A surface that mixes hydrocarbon with charged and polar groups poses a double problem: a binder must cover the nonpolar patches while compensating any polar group it strips of water. The site considered here, on a multi-ubiquitin domain-containing protein from Clostridium, sets isoleucine and proline among lysine, threonine and glutamine.

The target sequence is: MDQTKSYVFRIVRDSSESADSGEHKIESAKIGILEGTTLKDIPTGTTIEQLKKALTVSKGANIHFVKKNEQDTPEIKDLTELVTDEMEIVVESGTQTVYTIEII

The starting binder is a nanobody: DVQLVESGGGLVQAGGSLRLSCAASGFTLDDDLDYWGRQAPGKGREWVSGINLDGSVTAYAKSVKGRFTISRDNAKNTLYLQMNNLKPEDTALYYCARLSFDDDVRWYWGQGTQVTVSS

Backbone model:
Amino acid sequence: MDQTKSYVFRIVRDSSESADSGEHKIESAKIGILEGTTLKDIPTGTTIEQLKKALTVSKGANIHFVKKNEQDTPEIKDLTELVTDEMEIVVESGTQTVYTIEII
Amino acid sequence: DVQLVESGGGLVQAGGSLRLSCAASGFTLDDDLDYWGRQAPGKGREWVSGINLDGSVTAYAKSVKGRFTISRDNAKNTLYLQMNNLKPEDTALYYCARLSFDDDVRWYWGQGTQVTVSS
Repeated sequence: MDQTKSYVFRIVRDSSESADSGEHKIESAKIGILEGTTLKDIPTGTTIEQLKKALTVSKGANIHFVKKNEQDTPEIKDLTELVTDEMEIVVESGTQTVYTIEII
Repeated sequence: DVQLVESGGGLVQAGGSLRLSCAASGFTLDDDLDYWGRQAPGKGREWVSGINLDGSVTAYAKSVKGRFTISRDNAKNTLYLQMNNLKPEDTALYYCARLSFDDDVRWYWGQGTQVTVSS
């Protein structure tokens, strides 16, 4: 197994009233190991499109990828890009959960 | 109808070499990812190496980098692992795996081939 690199979990709430009871998380993954907000053991050579196909998110939630070292870059649009540990996964439904990625 | 069958394992002295093969049948070539893994006695499964369809991306576990080389021959639908400078700690059941992205994301596994490295 490759070394673990991820340490960060955060939730960004869209509303302070907590009226949104919807889940906004990764429910399961067909590749890798999901531990908290870290998705471990993602195989090298996996594209963003492939990884999105392998993840099941909460009903009604959206998922997208960002580069964590670029402050104002919102969403990676080229789904043929390879997933790297310089990316994060954002799952949102009004509020959001950010997942870090560890590549093997 | 999908099958992966490993071959090429055996007993080898430390410092020796082996070439493992994984014959795939029943597949339509797609944007699949192929892997070698291993499981040593009394230990969990360990990822060893991976390769994408056209071979443009390869990757290796740190424990084997520089000693093992993954390759594939798509005309023969065969995956290879060239293992050089083998060490006793490389002793394991070696298996190939394919992550298919056809209709559903699915893993396929071979049964494995035993590699034993004597000191």

All structures and binding changes described here come from computational prediction, not from the laboratory. Numbering is sequential along each chain and follows no antibody scheme. Each variant is built on and compared with the baseline, the best design so far.

The first substitution is Trp107 to Tyr in the binder's CDR3 loop, where the indole rests on target Ile31. Predicted affinity improves, and this variant becomes the baseline. The tyrosine only grazes target Lys30 and Ile31, but the pose shifts: binder Phe101 reaches Ile31, while binder Asp31 loses a backbone hydrogen bond to target Gln50. The smaller ring may let the loop settle more favorably.

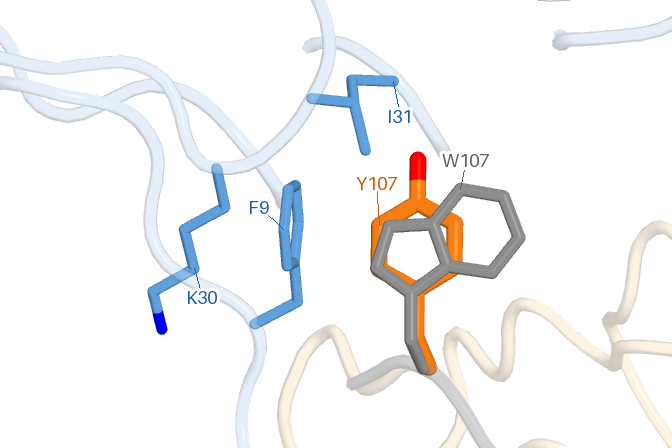
Trp107 to Tyr beside target Lys30 and Ile31, with the old binder laid onto the new pose, the old side chain gray, the new one orange and target residues blue. Here and below, any dashes link polar atoms that lie close in one sampled model; the description keeps to bonds found in a majority of the models.

Leu99 to Ile, Phe101 to Asn and Asp104 to Leu are combined in CDR3. Leu99 and Phe101 both touch target Ile31, Phe101 also meets target Gln50 and makes a backbone hydrogen bond to Lys53, and Asp104 forms a salt bridge with target Lys30. With these substitutions, computed affinity falls steeply. No reliable pose emerges, plausibly because a ring and a charge pair disappear together.

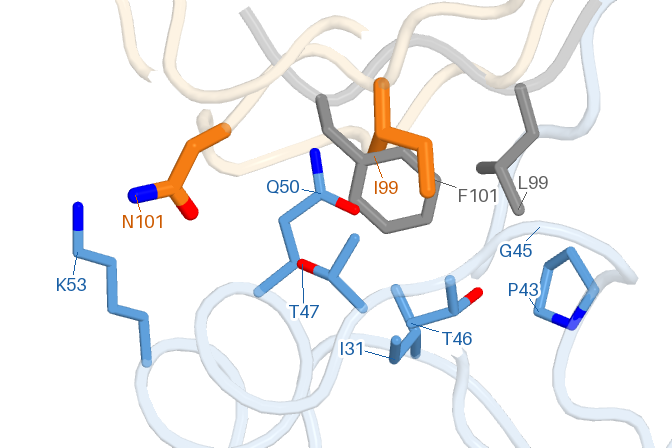
Phe101 to Asn and Leu99 to Ile near target Ile31, Gln50 and Lys53.

Asp31 to Ser alters a CDR1 residue that hydrogen-bonds to target Gln50, while Leu99 to Glu and Phe101 to Tyr alter two partners of target Ile31. This set is predicted to underperform the baseline badly and cannot be placed with confidence. A carboxylate against isoleucine is a likely cost, though its effect is not isolated.

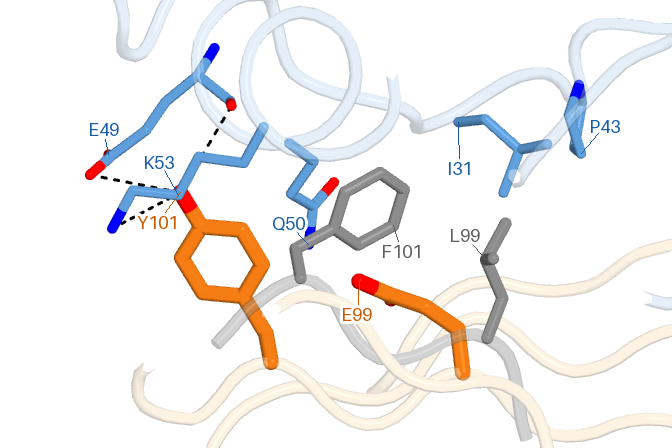
Phe101 to Tyr and Leu99 to Glu near target Ile31, Pro43 and Gln50.

Asp32 to Tyr in CDR1 accompanies Leu53 to Asn and Thr58 to Phe in CDR2. Asp32 brushes target Gln50, and the other two have no lasting contact. The variant shows better predicted binding, and all three substitutions are kept. In a shifted pose, Tyr32 skims Gln50, Phe58 skims target Thr44 and Asn53 remains unengaged, while binder Asp31 stops packing against Gln50. These contacts do not explain the gain.

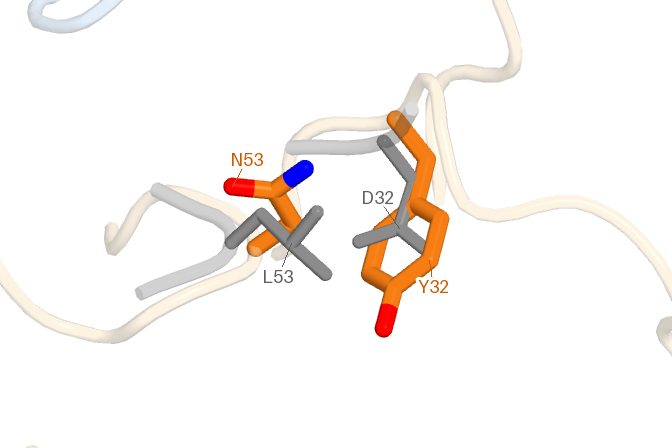
Asp32 to Tyr and Leu53 to Asn, with the old binder laid onto the new pose and no target residue close enough to draw.

Phe101 to Asp, made alone, replaces the ring lying against target Ile31 and Gln50. The modelled interaction loses much of its strength, and no dependable pose remains. A short carboxylate is costly to dehydrate and probably cannot supply the nonpolar cover of the ring.

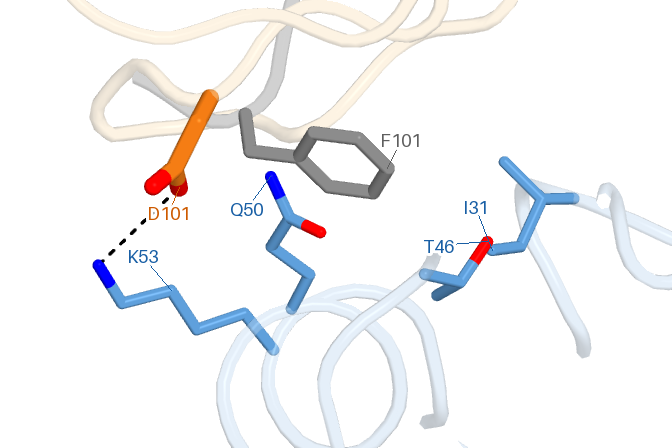
Phe101 to Asp near target Ile31, Gln50 and Lys53.

Leu33 to Phe changes a CDR1 residue seated on target Gly45 and Thr46. It comes with Asp102 to Glu, at a glancing contact with target Lys53, and Asp104 to Asn, at the Lys30 salt bridge. Predicted binding is judged far worse than the baseline's. Without a trustworthy structure, crowding by the ring and loss of the charge pair are both possible causes.

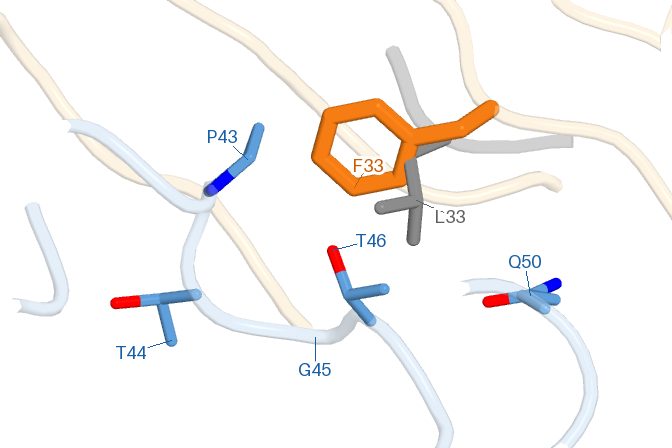
Leu33 to Phe near target Pro43, Gly45 and Thr46.

Leu33 to Ile, Val105 to Leu and Tyr107 to Phe each keep a side chain's broad character. On the target, Leu33 covers Gly45 and Thr46, Val105 nestles among Lys30, Lys53 and Ala54, and Tyr107 now leans on Ile31. Expected affinity is greatly diminished, and the binder's placement becomes uncertain. Shape may matter at position 33 or 105 even when hydrophobicity is preserved.

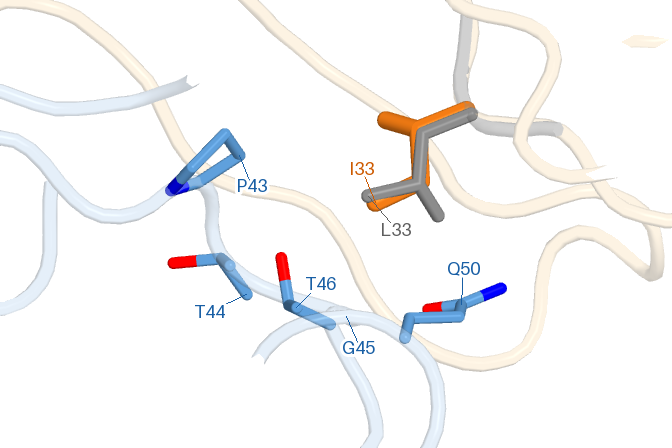
Leu33 to Ile near target Pro43, Gly45 and Thr46.

Leu99 to Gly and Phe101 to Leu shrink two side chains on target Ile31, and Asp102 to Lys reverses a charge beside target Lys53. Through these changes, predicted affinity drops sharply. No convincing complex results; lost packing, a more flexible loop and repulsion between lysines could each contribute.

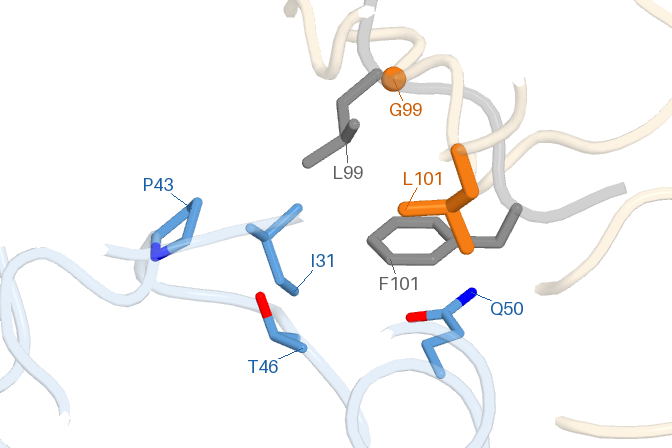
Phe101 to Leu and Leu99 to Gly near target Ile31, Pro43 and Gln50.

Phe101 to Asn, Val105 to Glu and Tyr107 to Val alter CDR3 residues that together cover target Lys30, Ile31, Gln50, Lys53 and Ala54. The set ranks far below the baseline in predicted binding, with no settled pose. Glutamate might pair with a lysine, but that apparently cannot offset the nonpolar surface removed.

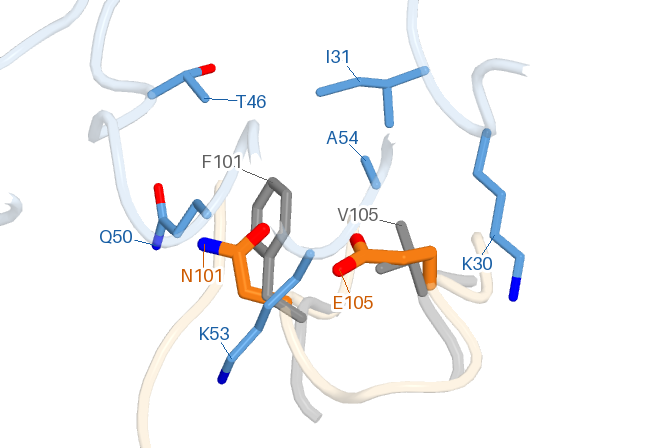
Val105 to Glu and Phe101 to Asn, laid onto the earlier design's pose, near target Lys30, Ile31 and Lys53.

Tyr32 to Asp restores the original residue at the edge of target Gln50, while Val105 to Pro and Tyr107 to Gln change contacts with the target's two lysines and Ile31, respectively. The variant shows much poorer computed binding, and its geometry is unresolved. Proline may distort CDR3, and glutamine is probably a poor partner for isoleucine.

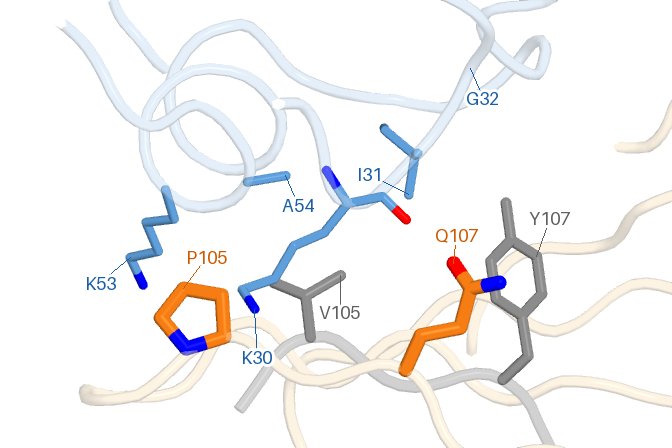
Val105 to Pro and Tyr107 to Gln near target Lys30, Ile31 and Ala54.

Asp31 to Asn, Tyr32 to His and Val105 to Tyr are made together. In this baseline, Asp31 hydrogen-bonds to target Gln50 and pairs with Lys53, Tyr32 grazes Gln50, and Val105 sits against the lysines and Ala54. The predicted interaction keeps about the same strength, so the baseline stands. Tyr105 retains the valine's partners, adds target Ile31 and Gln50, and hydrogen-bonds to the Gln50 backbone. However, Asn31 only brushes Gln50, His32 disengages, and packing changes elsewhere, with Phe101 leaving Ile31. Gains and losses may cancel.

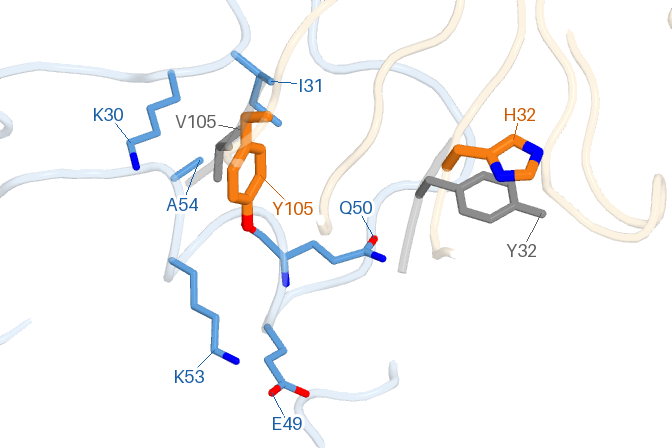
Val105 to Tyr and Tyr32 to His, with target Lys30, Ile31, Gln50 and Lys53.

Ala59 to Val enlarges a CDR2 contact with target Thr44. Alongside it, Phe101 to Leu replaces the ring on target Ile31 and Gln50, and Val105 to Ile enlarges the residue between the lysines. Modelled binding is judged much weaker, and no pose is credible. Losing the ring is a reasonable suspect, although either enlargement could also interfere.

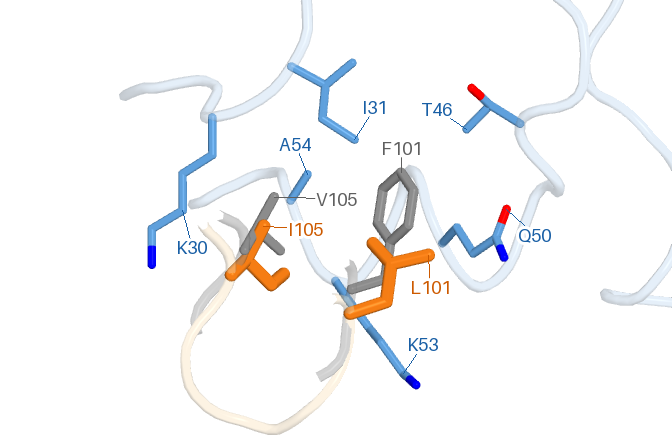
Val105 to Ile and Phe101 to Leu near target Ile31, Gln50 and Lys53.

Leu99 to Ile is now made by itself, moving a branch point in a side chain that touches target Ile31. Predicted affinity improves, and the substitution is carried forward. Ile99 keeps that contact, and binder Tyr107 gains a hydrogen bond to the backbone of target Lys30, suggesting a subtle adjustment of the loop. The earlier loss involving Ile99 therefore probably arose from the accompanying changes at 101 and 104.

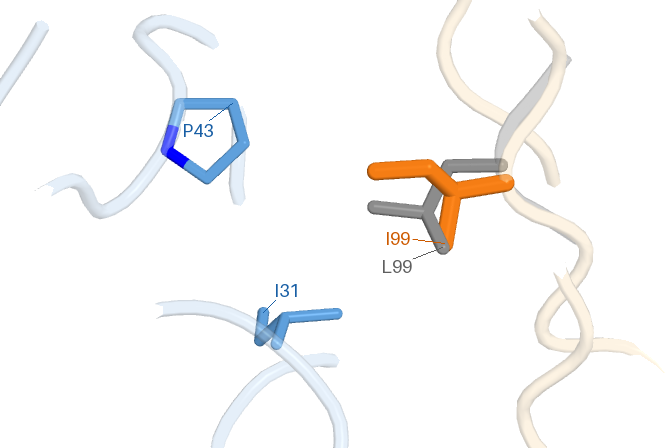
Leu99 to Ile near target Ile31 and Pro43.

Arg106 to Glu reverses the charge of a CDR3 residue with no persistent target contact. Computed affinity holds roughly steady, and arginine stays. Glutamate finds no partner either, which suggests that charge here matters little despite the site's lysines.

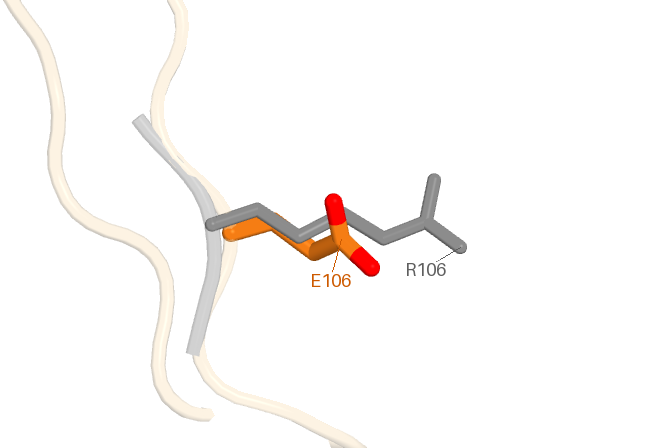
Arg106 to Glu, with no target residue close enough to draw.

Tyr107 to Phe removes the hydroxyl from a residue that lies on target Ile31 and hydrogen-bonds to the Lys30 backbone. The variant approximately matches the baseline in predicted binding and is not adopted. Phenylalanine lacks the hydrogen bond but packs against both residues, so the ring seems to suffice. This also points to position 33 or 105 as the source of the earlier loss involving Phe107.

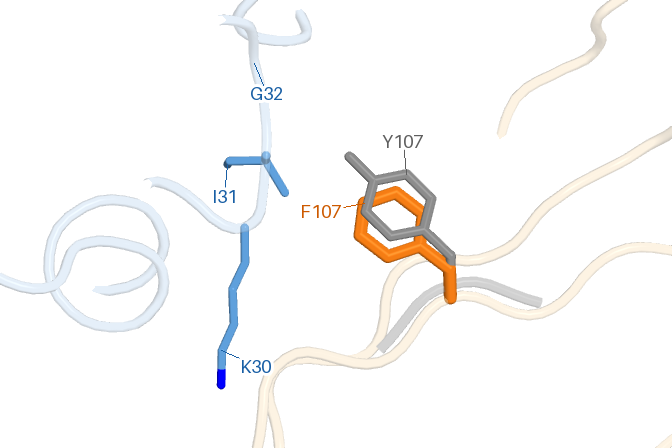
Tyr107 to Phe near target Lys30, Ile31 and Gly32.

Phe101 to Thr puts a small, branched alcohol in place of the ring on target Ile31 and Gln50. The variant shows poorer predicted binding. In a shifted pose, Thr101 touches and hydrogen-bonds to Gln50 and keeps the backbone bond to target Lys53, which also gains polar contacts with binder Asp31 and Asp102. Position 101 no longer reaches Ile31, and the new bonds apparently do not repay that loss.

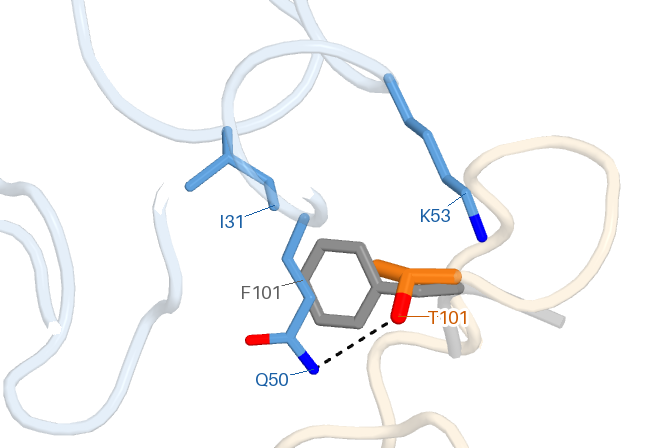
Phe101 to Thr near target Ile31, Gln50 and Lys53.

Leu29 to Ser, Val57 to Ala and Ser100 to Asp change one residue in each CDR. Only Val57 has steady contacts, with target Thr44, Gly45 and Leu82. The modelled interaction gains strength, and all three substitutions are retained. Ala57 keeps only Thr44, and Ser29 and Asp100 remain unengaged, but binder Leu33 reaches target Pro43 and binder Asn52 reaches Gly45. The smaller alanine may let its neighbors approach, though no single substitution can be credited.

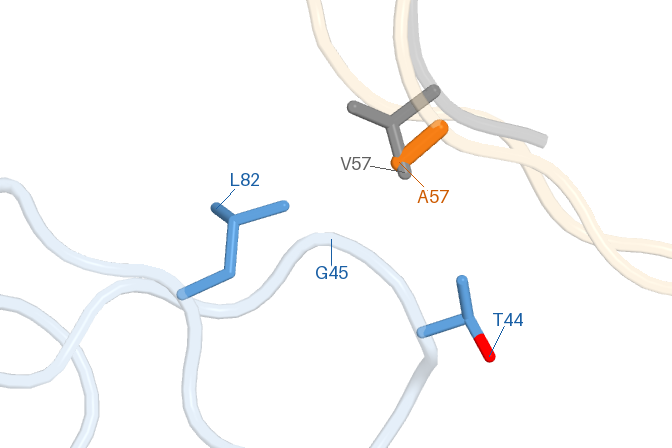
Val57 to Ala near target Thr44, Gly45 and Leu82.

This variant is the best overall. It is predicted to bind far better than the starting nanobody, although confidence in its modelled interface is only moderate.

Its sequence is: DVQLVESGGGLVQAGGSLRLSCAASGFTSDDYLDYWGRQAPGKGREWVSGINNDGSAFAYAKSVKGRFTISRDNAKNTLYLQMNNLKPEDTALYYCARIDFDDDVRYYWGQGTQVTVSS

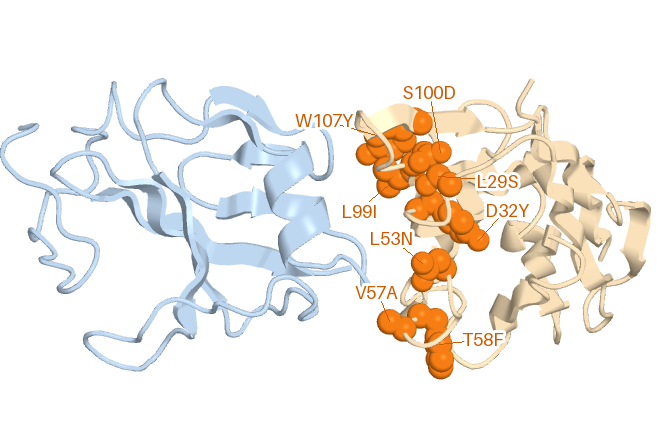
The final complex, with the target pale blue, the binder pale orange and side chains that differ from the start as orange spheres.

The predictions favor a binder whose CDR3 surrounds target Ile31 with nonpolar surface: isoleucine at 99, phenylalanine at 101, and tyrosine or phenylalanine at 107 in preference to tryptophan. Binder Val105 fits against the target's lysines and Ala54, with tyrosine tolerated in one combination. Binder Asp104 and Asp31 provide polar partners for target Lys30 and Gln50, though neither is tested alone. Along the target loop from Pro43 to Thr46, the favored arrangement uses binder Leu33, Asn52 and alanines at 57 and 59, while framework Trp47 rests on target Ile104.

The clearest thing to avoid is a small polar or charged residue at 101, even one that adds hydrogen bonds. Combined substitutions also caution, less decisively, against charge or glycine at 99, removing the charge at 104, and reshaping 33 or 105 on the assumption that one hydrophobic side chain can stand in for another.